Interviewer: One tyrosine sits in the middle of this site, with acidic residues on several sides. The target is a CobQ/CobB/MinD/ParA nucleotide binding domain-containing protein from Bacteria, and the binder is a 63-residue minibinder. Here are the two sequences we start from.

Target: MAYVIALAGKGGTGKTSIAALTVKYLMEKKKKPVLAVDADSNSCLNDALGVNVHATIGQLREESLQTIRSGADRPGGMSMEQLFDYQVQQSVVEAKGFDLMVMGRPEGPGCYCAANNIIRKYTDKLSETYSYVVIDNEAGMEHLSRRTTHKVDLLLIVSDPTVRGVRTAKRIDGLVKELELDVAKHALIINRVSGGEGEELRKLAEEMGITVAGLVPQDHQIFEYDLQGKGIVELPADSIAVTALYGILNSFSIG
Starting binder: MTKEEKERIERELSRLAKKHGITRQYEFLRRTLYKQAGDDSPETIKRILYILGHFIEDVVKRR

Co-folded model of the target and the binder:
Amino acid sequence: MAYVIALAGKGGTGKTSIAALTVKYLMEKKKKPVLAVDADSNSCLNDALGVNVHATIGQLREESLQTIRSGADRPGGMSMEQLFDYQVQQSVVEAKGFDLMVMGRPEGPGCYCAANNIIRKYTDKLSETYSYVVIDNEAGMEHLSRRTTHKVDLLLIVSDPTVRGVRTAKRIDGLVKELELDVAKHALIINRVSGGEGEELRKLAEEMGITVAGLVPQDHQIFEYDLQGKGIVELPADSIAVTALYGILNSFSIG
Amino acid sequence: MTKEEKERIERELSRLAKKHGITRQYEFLRRTLYKQAGDDSPETIKRILYILGHFIEDVVKRR
Repeated sequence: MAYVIALAGKGGTGKTSIAALTVKYLMEKKKKPVLAVDADSNSCLNDALGVNVHATIGQLREESLQTIRSGADRPGGMSMEQLFDYQVQQSVVEAKGFDLMVMGRPEGPGCYCAANNIIRKYTDKLSETYSYVVIDNEAGMEHLSRRTTHKVDLLLIVSDPTVRGVRTAKRIDGLVKELELDVAKHALIINRVSGGEGEELRKLAEEMGITVAGLVPQDHQIFEYDLQGKGIVELPADSIAVTALYGILNSFSIG
Repeated sequence: MTKEEKERIERELSRLAKKHGITRQYEFLRRTLYKQAGDDSPETIKRILYILGHFIEDVVKRR
């Protein structure tokens, strides 16, 4: 079975940066096939990973519905299952050390189900090809509900370095129980820390009953790479964000 | 189609997938289609090879 790491957090927390650096960690330290999944329609995981996206699963699905309505046949008379597999592979971007799949913004009534359906339907197929899957989720985590996905091995909740951010992270952490998610481990990362507030916020989170995996400092190199259009997957080994996140990830038994 | 013809076409499709940087996407789809088909009749093989050729064409067109 593939080891599944999910990230969750509100916009503006740097969650997508943490997701990209998690992919960097896996490709560098595990050296086994990694799939990155962009399941947050408001994120640009591809930019953080330094790759171009030519098609999303949502886009390809909508185009196929238009083709079916017009009466045109797909090549070779593909069944609906074959068409789905065809579309998934059309959406995949091959990169150095990982592959990327982008769910996109769905246009139809099944938008919440797209990521869950792919993960659930492809669980065994993904495990044949990838050793690790990193999923960049929206804060609500409805795509990870117990009925619609398999077990998540590690859920990392990402917060900005504010009291409000930690309180929001507590609410997100509470969804694990409320949605009956099958999550082996879950923990908080307090991101973009710039001073002593990090330890105060760690204490607050722990008083609220949240397991804190660690603190990631604000790293100006992330801004510089973004400005230059470079993927942060290429950050040097001495990046303070890279160093901190690797220390956090080393503390888990990532299989 | 003959066994020799099948092998020649598969070699060319694999070459094209490599040329366009979609080897892993192509191989994943190829394995999945053969597994879903459940047989290796000449008609089934022809159909799968046609789908794979079109897949490469579709990916190249979009890029």

Which tyrosine is it, and how does the binder meet it?

Designer: It is the target's Tyr86. The binder lays two helices over it: Leu29 from helix 2, and Ile51, His54, Phe55 and Asp58 from helix 3. Around it lie the target's Glu63, Glu81, Asp85, Glu94 and Asp99, so charge matters as well as fit. Every structure and every outcome here is computed, by a model that scores predicted interfaces; none is measured.

Interviewer: The first step is lysine 35 to glutamate, on helix 2. What happens?

Designer: It comes out ahead in the prediction and becomes the incumbent. Lys35 forms a salt bridge with the target's Glu128, while Glu35 holds no steady contact with the target. Losing an attractive pair would not suggest a gain, so the contacts don't explain this one.

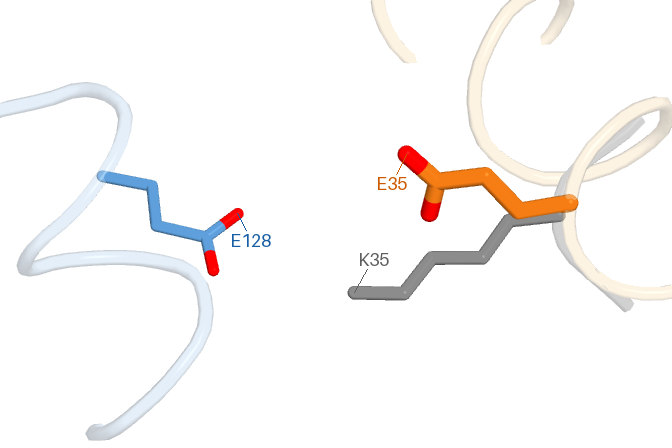
Lysine 35 to glutamate, with the old side chain in gray, the new one in orange and the target's Glu128 in blue. Throughout, dashed lines are the polar contacts of just the one model drawn; the discussion ignores those that don't recur across predictions.

Interviewer: Now glutamine 25 to proline, on the same helix.

Designer: This too is predicted to come out ahead, and the incumbent now carries both substitutions. The side chain of Gln25 hydrogen-bonds to the backbone of the target's Gln89 and Val92, its own backbone bonds to Glu94, and it touches Val92 and Glu94. Pro25 gives up those hydrogen bonds and rests against Gln89 and Val92. A plausible reason is that a nonpolar ring suits the nonpolar side chain of Val92.

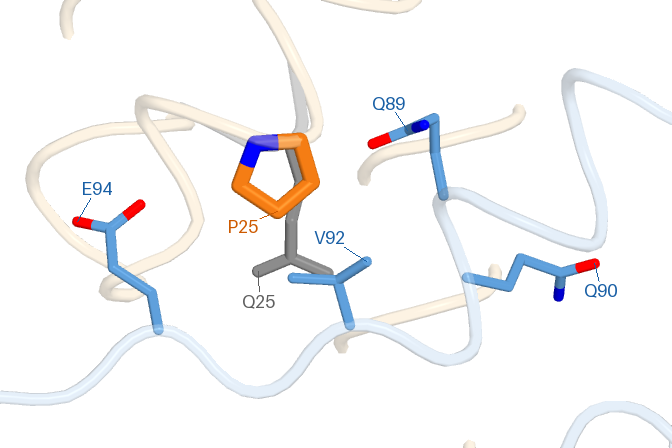
Glutamine 25 to proline, beside the target's Gln89, Gln90, Val92 and Glu94.

Interviewer: Glutamine 36 to glutamate is a small change in shape but adds a negative charge. How does it do?

Designer: Far behind the incumbent in the prediction, so it is dropped. Gln36 hydrogen-bonds to the target's Asp85, with Glu81 close by. With glutamate there, the model no longer settles on a way for the binder to dock. The likely cause is repulsion, since a negative side chain would face two acidic residues.

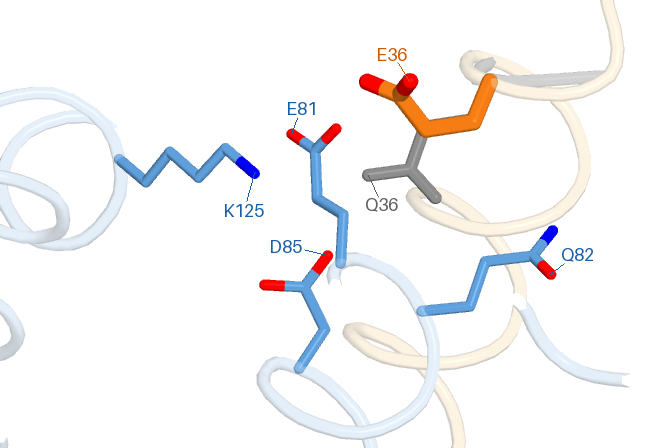
Glutamine 36 to glutamate, near the target's Glu81, Gln82, Asp85 and Lys125.

Interviewer: Next come two substitutions together near the end of helix 3: valine 59 to glutamine and arginine 62 to histidine.

Designer: The pair falls far behind in the prediction, and the incumbent stands. Val59 sits against the target's Gln90. Arg62 lies along the target's His54 and Ala55 and forms a salt bridge with Glu63. The double variant has no reliable predicted placement, and this step alone can't say which substitution is to blame.

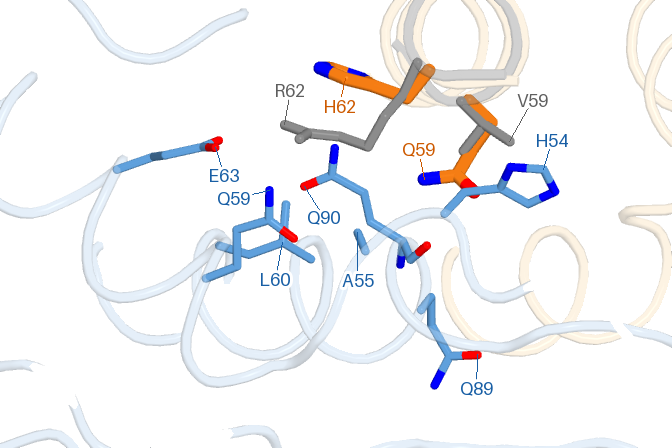
Valine 59 to glutamine and arginine 62 to histidine, with the target's His54, Ala55, Gln59, Leu60, Glu63, Gln89 and Gln90.

Interviewer: Leucine 29 to valine keeps the residue greasy. Is that enough?

Designer: Not in the prediction, where it comes out far behind and is set aside. Leu29 nestles among the target's Asp85, Tyr86 and Gln89, and with valine the docked arrangement is no longer predicted with confidence. Valine branches right beside the backbone, so it probably fills that space differently.

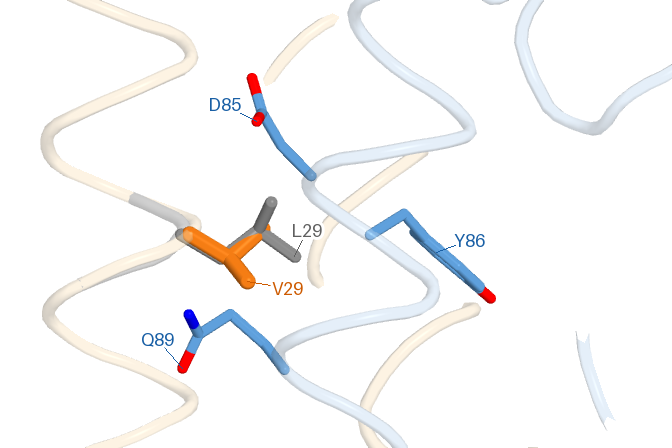
Leucine 29 to valine, beside the target's Asp85, Tyr86 and Gln89.

Interviewer: Arginine 24 to lysine swaps one positive charge for another.

Designer: Even so, the variant is predicted to land far behind, and arginine stays. The side chain of Arg24 forms a salt bridge with the target's Asp99, hydrogen-bonds to the backbone of Ala95 and lies against Glu94 and Asp99. Its backbone also bonds to Glu94. The lysine variant gets no trustworthy pose. Positive charge alone seems insufficient, perhaps because arginine's larger head group can hold several partners at once.

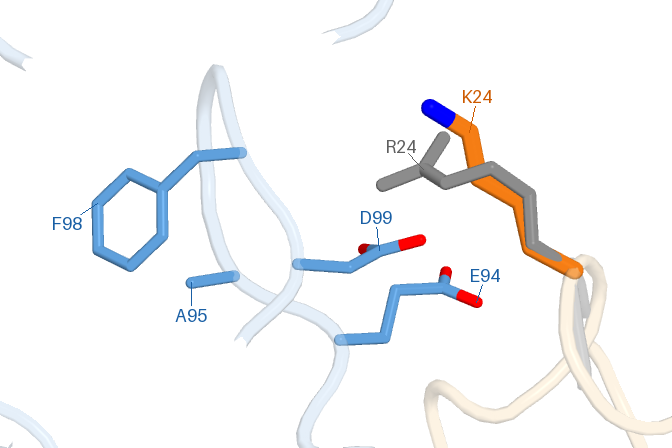
Arginine 24 to lysine, with the target's Glu94, Ala95, Phe98 and Asp99.

Interviewer: On helix 3, what about isoleucine 51 to methionine?

Designer: It draws level with the incumbent in the prediction, neither ahead nor behind, so it isn't carried forward. Ile51 touches the target's Gly76, Met78 and Tyr86. Met51 keeps the first two and loses Tyr86, while the binder's Phe28 picks up a contact with Leu126. Both side chains are nonpolar and of similar size, which may be why little changes.

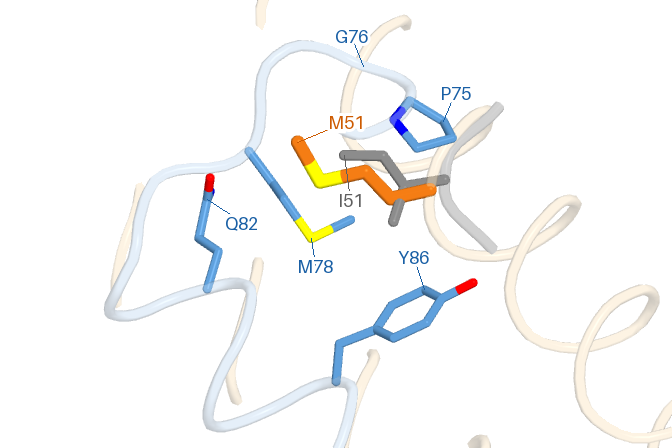
Isoleucine 51 to methionine, near the target's Pro75, Gly76, Met78, Gln82 and Tyr86.

Interviewer: Another pair: arginine 24 to histidine with phenylalanine 55 to glutamine.

Designer: Together they come out far behind in the prediction, and neither is kept. Arg24 has the contacts just described. Phe55 lies against the target's Tyr86, Gln89 and Gln90, and its backbone hydrogen-bonds to Tyr86. The model finds no dependable docking for the variant. One substitution weakens a charged contact and the other removes an aromatic ring, but their shares can't be separated.

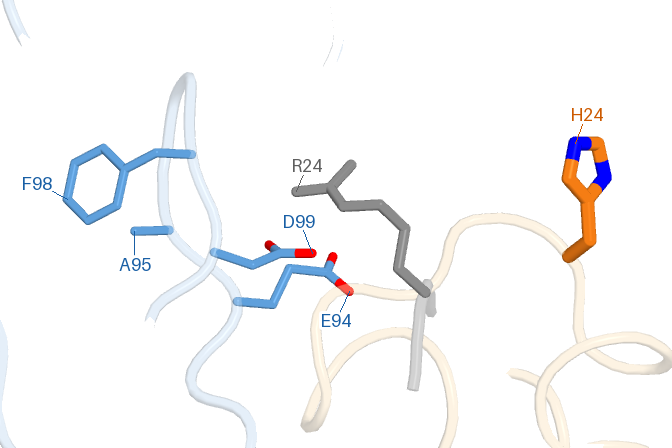
Arginine 24 to histidine, beside the target's Glu94, Ala95, Phe98 and Asp99.

Interviewer: Histidine 54 to asparagine, then, still on helix 3.

Designer: Far behind, by the model's reckoning, so histidine remains. The binder's His54 rests on the target's Pro75 and hydrogen-bonds to Tyr86 through both its side chain and its backbone. Asparagine is polar too, yet the predicted interface loses its definition. What it lacks is the aromatic ring, which may be what Pro75 needs.

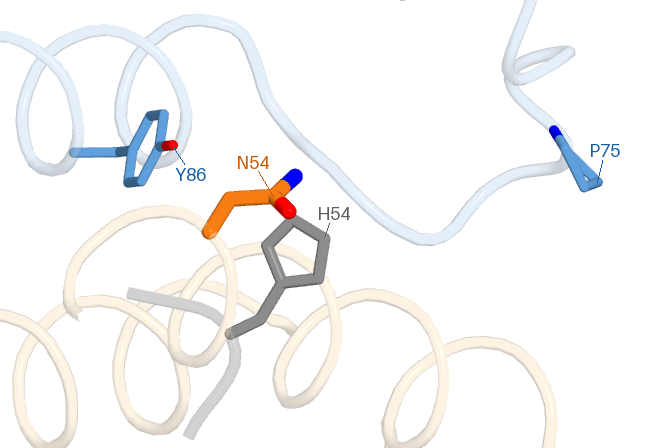
Histidine 54 to asparagine, with the target's Pro75 and Tyr86.

Interviewer: Back to leucine 29, this time to isoleucine, which has the same number of atoms.

Designer: The prediction again puts the variant far behind, and the incumbent keeps its leucine. The contacts at stake are the same three, Asp85, Tyr86 and Gln89, and again no firm pose emerges. Since size is matched, shape is the better suspect: isoleucine, like valine, branches next to the backbone.

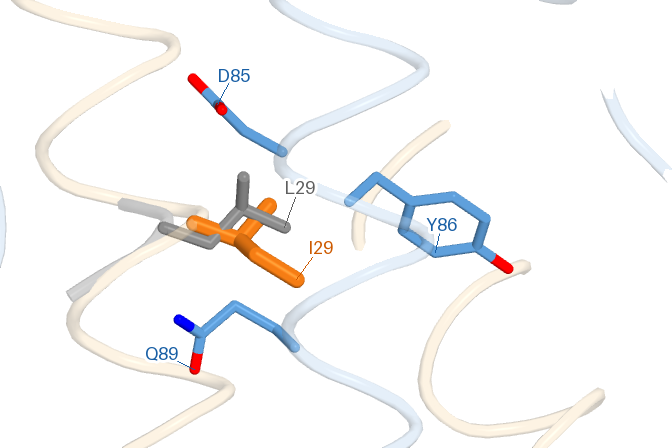
Leucine 29 to isoleucine, beside the target's Asp85, Tyr86 and Gln89.

Interviewer: Arginine 24 to histidine returns, now paired with arginine 47 to glutamine.

Designer: That pair is also predicted to finish far behind, and it is discarded. Arg47 lies against the target's Gly76, while Arg24 reaches Glu94, Ala95 and Asp99. The variant's docking is left unresolved. Histidine 24 has now been present in two poor steps, but always in company, so its own effect is still not isolated, and neither is that of glutamine 47.

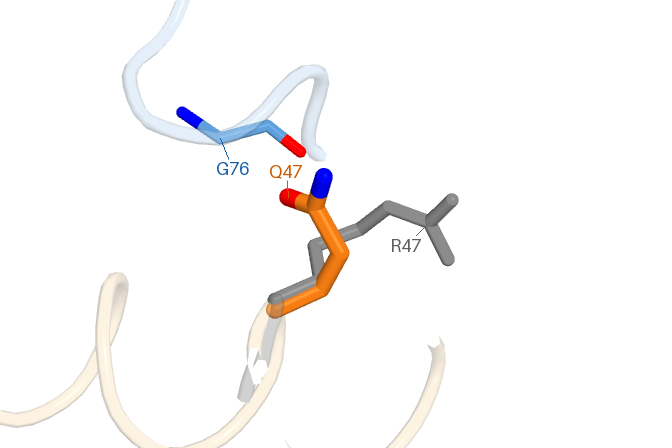
Arginine 47 to glutamine, near the target's Gly76.

Interviewer: Arginine 62 to threonine comes alone. What does it show?

Designer: A large drop: it comes out far behind in the prediction, and arginine is retained. This is the residue that lies along the target's His54 and Ala55 and pairs with Glu63. Threonine is short and uncharged, so it can't replace the salt bridge, and the predicted complex loses its certainty.

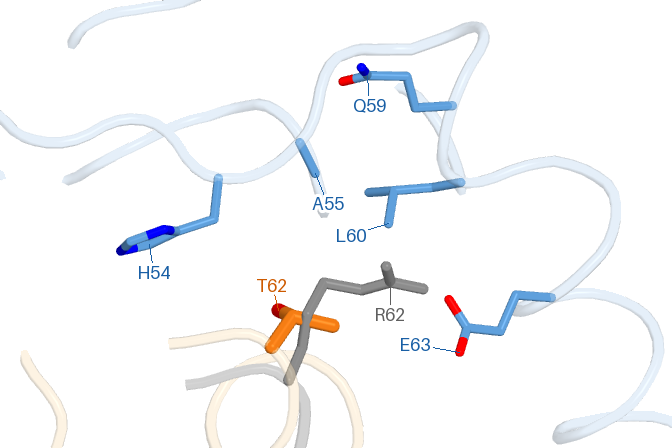
Arginine 62 to threonine, with the target's His54, Ala55, Gln59, Leu60 and Glu63.

Interviewer: And arginine 62 to tyrosine, which is large?

Designer: Also far behind the incumbent, as the model sees it, and not adopted. Tyrosine has bulk to offer His54 and Ala55, yet the binding pose is still uncertain. Like threonine, it has no positive charge for Glu63, and that is the simplest reading of both results.

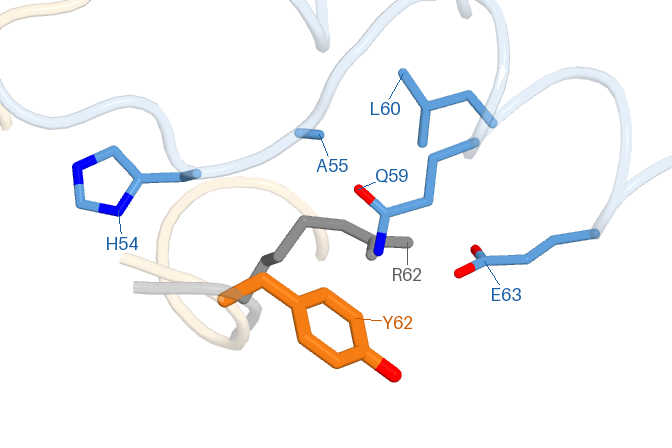
Arginine 62 to tyrosine, with the target's His54, Ala55, Gln59, Leu60 and Glu63.

Interviewer: Histidine 54 comes up again, now to arginine.

Designer: It is predicted to trail far behind, so the incumbent is unchanged. Arginine is longer and positively charged, but the model can't place the binder firmly with it. Arginine and asparagine both lack histidine's aromatic ring, which fits the earlier inference about Pro75 without proving it.

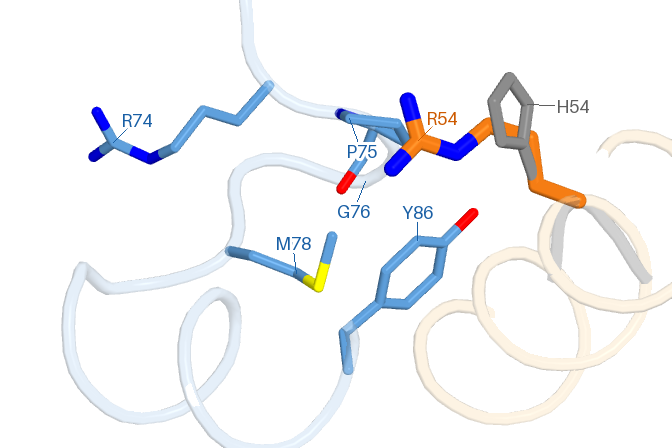
Histidine 54 to arginine, near the target's Arg74, Pro75, Gly76, Met78 and Tyr86.

Interviewer: Phenylalanine 28 to asparagine and phenylalanine 55 to tryptophan arrive together.

Designer: This pair comes out ahead in the prediction, and both become part of the incumbent. Phe28 touches the target's Gln89, Tyr122, Lys125 and Thr129; Asn28 keeps only Gln89. Trp55 holds on to Phe55's contacts with Tyr86, Gln89 and Gln90, and its side chain adds a hydrogen bond to the backbone of Tyr86. Gln36 also gains a hydrogen bond to Glu81. The added bonds may outweigh the lost contacts, but the two substitutions aren't tested apart.

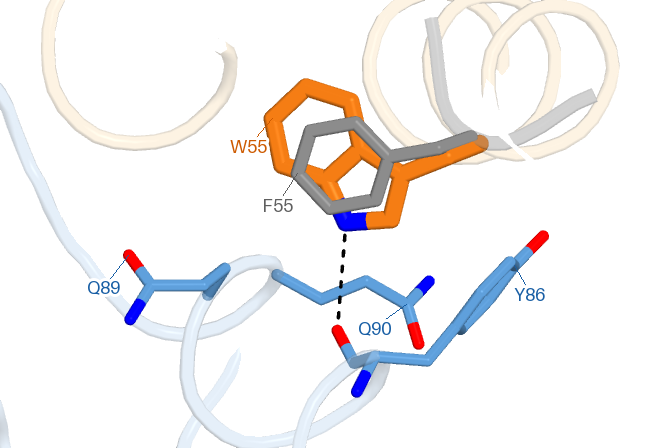
Phenylalanine 55 to tryptophan, beside the target's Tyr86, Gln89 and Gln90.

Interviewer: So which design ends up best, and how does it compare with the start?

Designer: The best is the incumbent after that step, carrying glutamate 35, proline 25, asparagine 28 and tryptophan 55. It is predicted to be far better than the starting design, with a confidently modelled interface. Whether it really binds is unknown.

Final binder: MTKEEKERIERELSRLAKKHGITRPYENLRRTLYEQAGDDSPETIKRILYILGHWIEDVVKRR

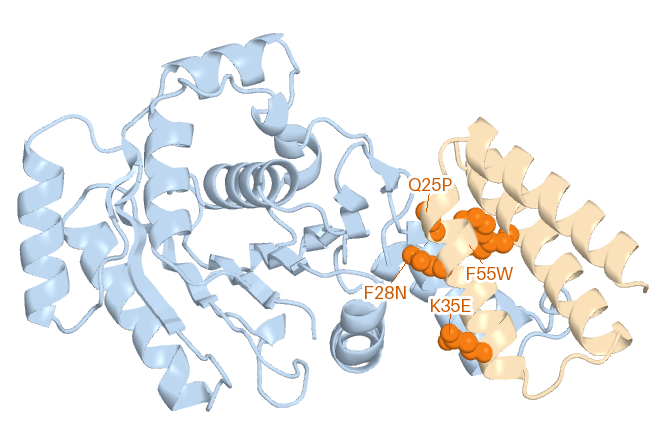
The whole final complex, with the target in pale blue, the binder in pale orange and the side chains that differ from the start as orange spheres.

Interviewer: What does this target want from a binder?

Designer: The predictions favor arginine at binder positions 24 and 62, facing the target's Asp99 and Glu63. Lysine fails at 24, and uncharged threonine and tyrosine fail at 62. They favor leucine at 29, not a side chain branched beside the backbone, and histidine at 54, where asparagine and arginine both do badly. At 36 they favor neutral glutamine, since glutamate would face Glu81 and Asp85.

Interviewer: And where is there more freedom, or more doubt?

Designer: Position 51 accepts isoleucine or methionine about equally. Proline suits 25, and 35 does better without its lysine, for reasons the contacts don't show. A large aromatic at 55, against Tyr86, looks favorable, and 28 seems able to do without one, but those two changes came together. Positions 47 and 59 were only changed alongside others, so their needs remain open. Above all, the predictions advise against adding negative charge beside Glu81 and Asp85, or giving up the arginines that answer the target's acids.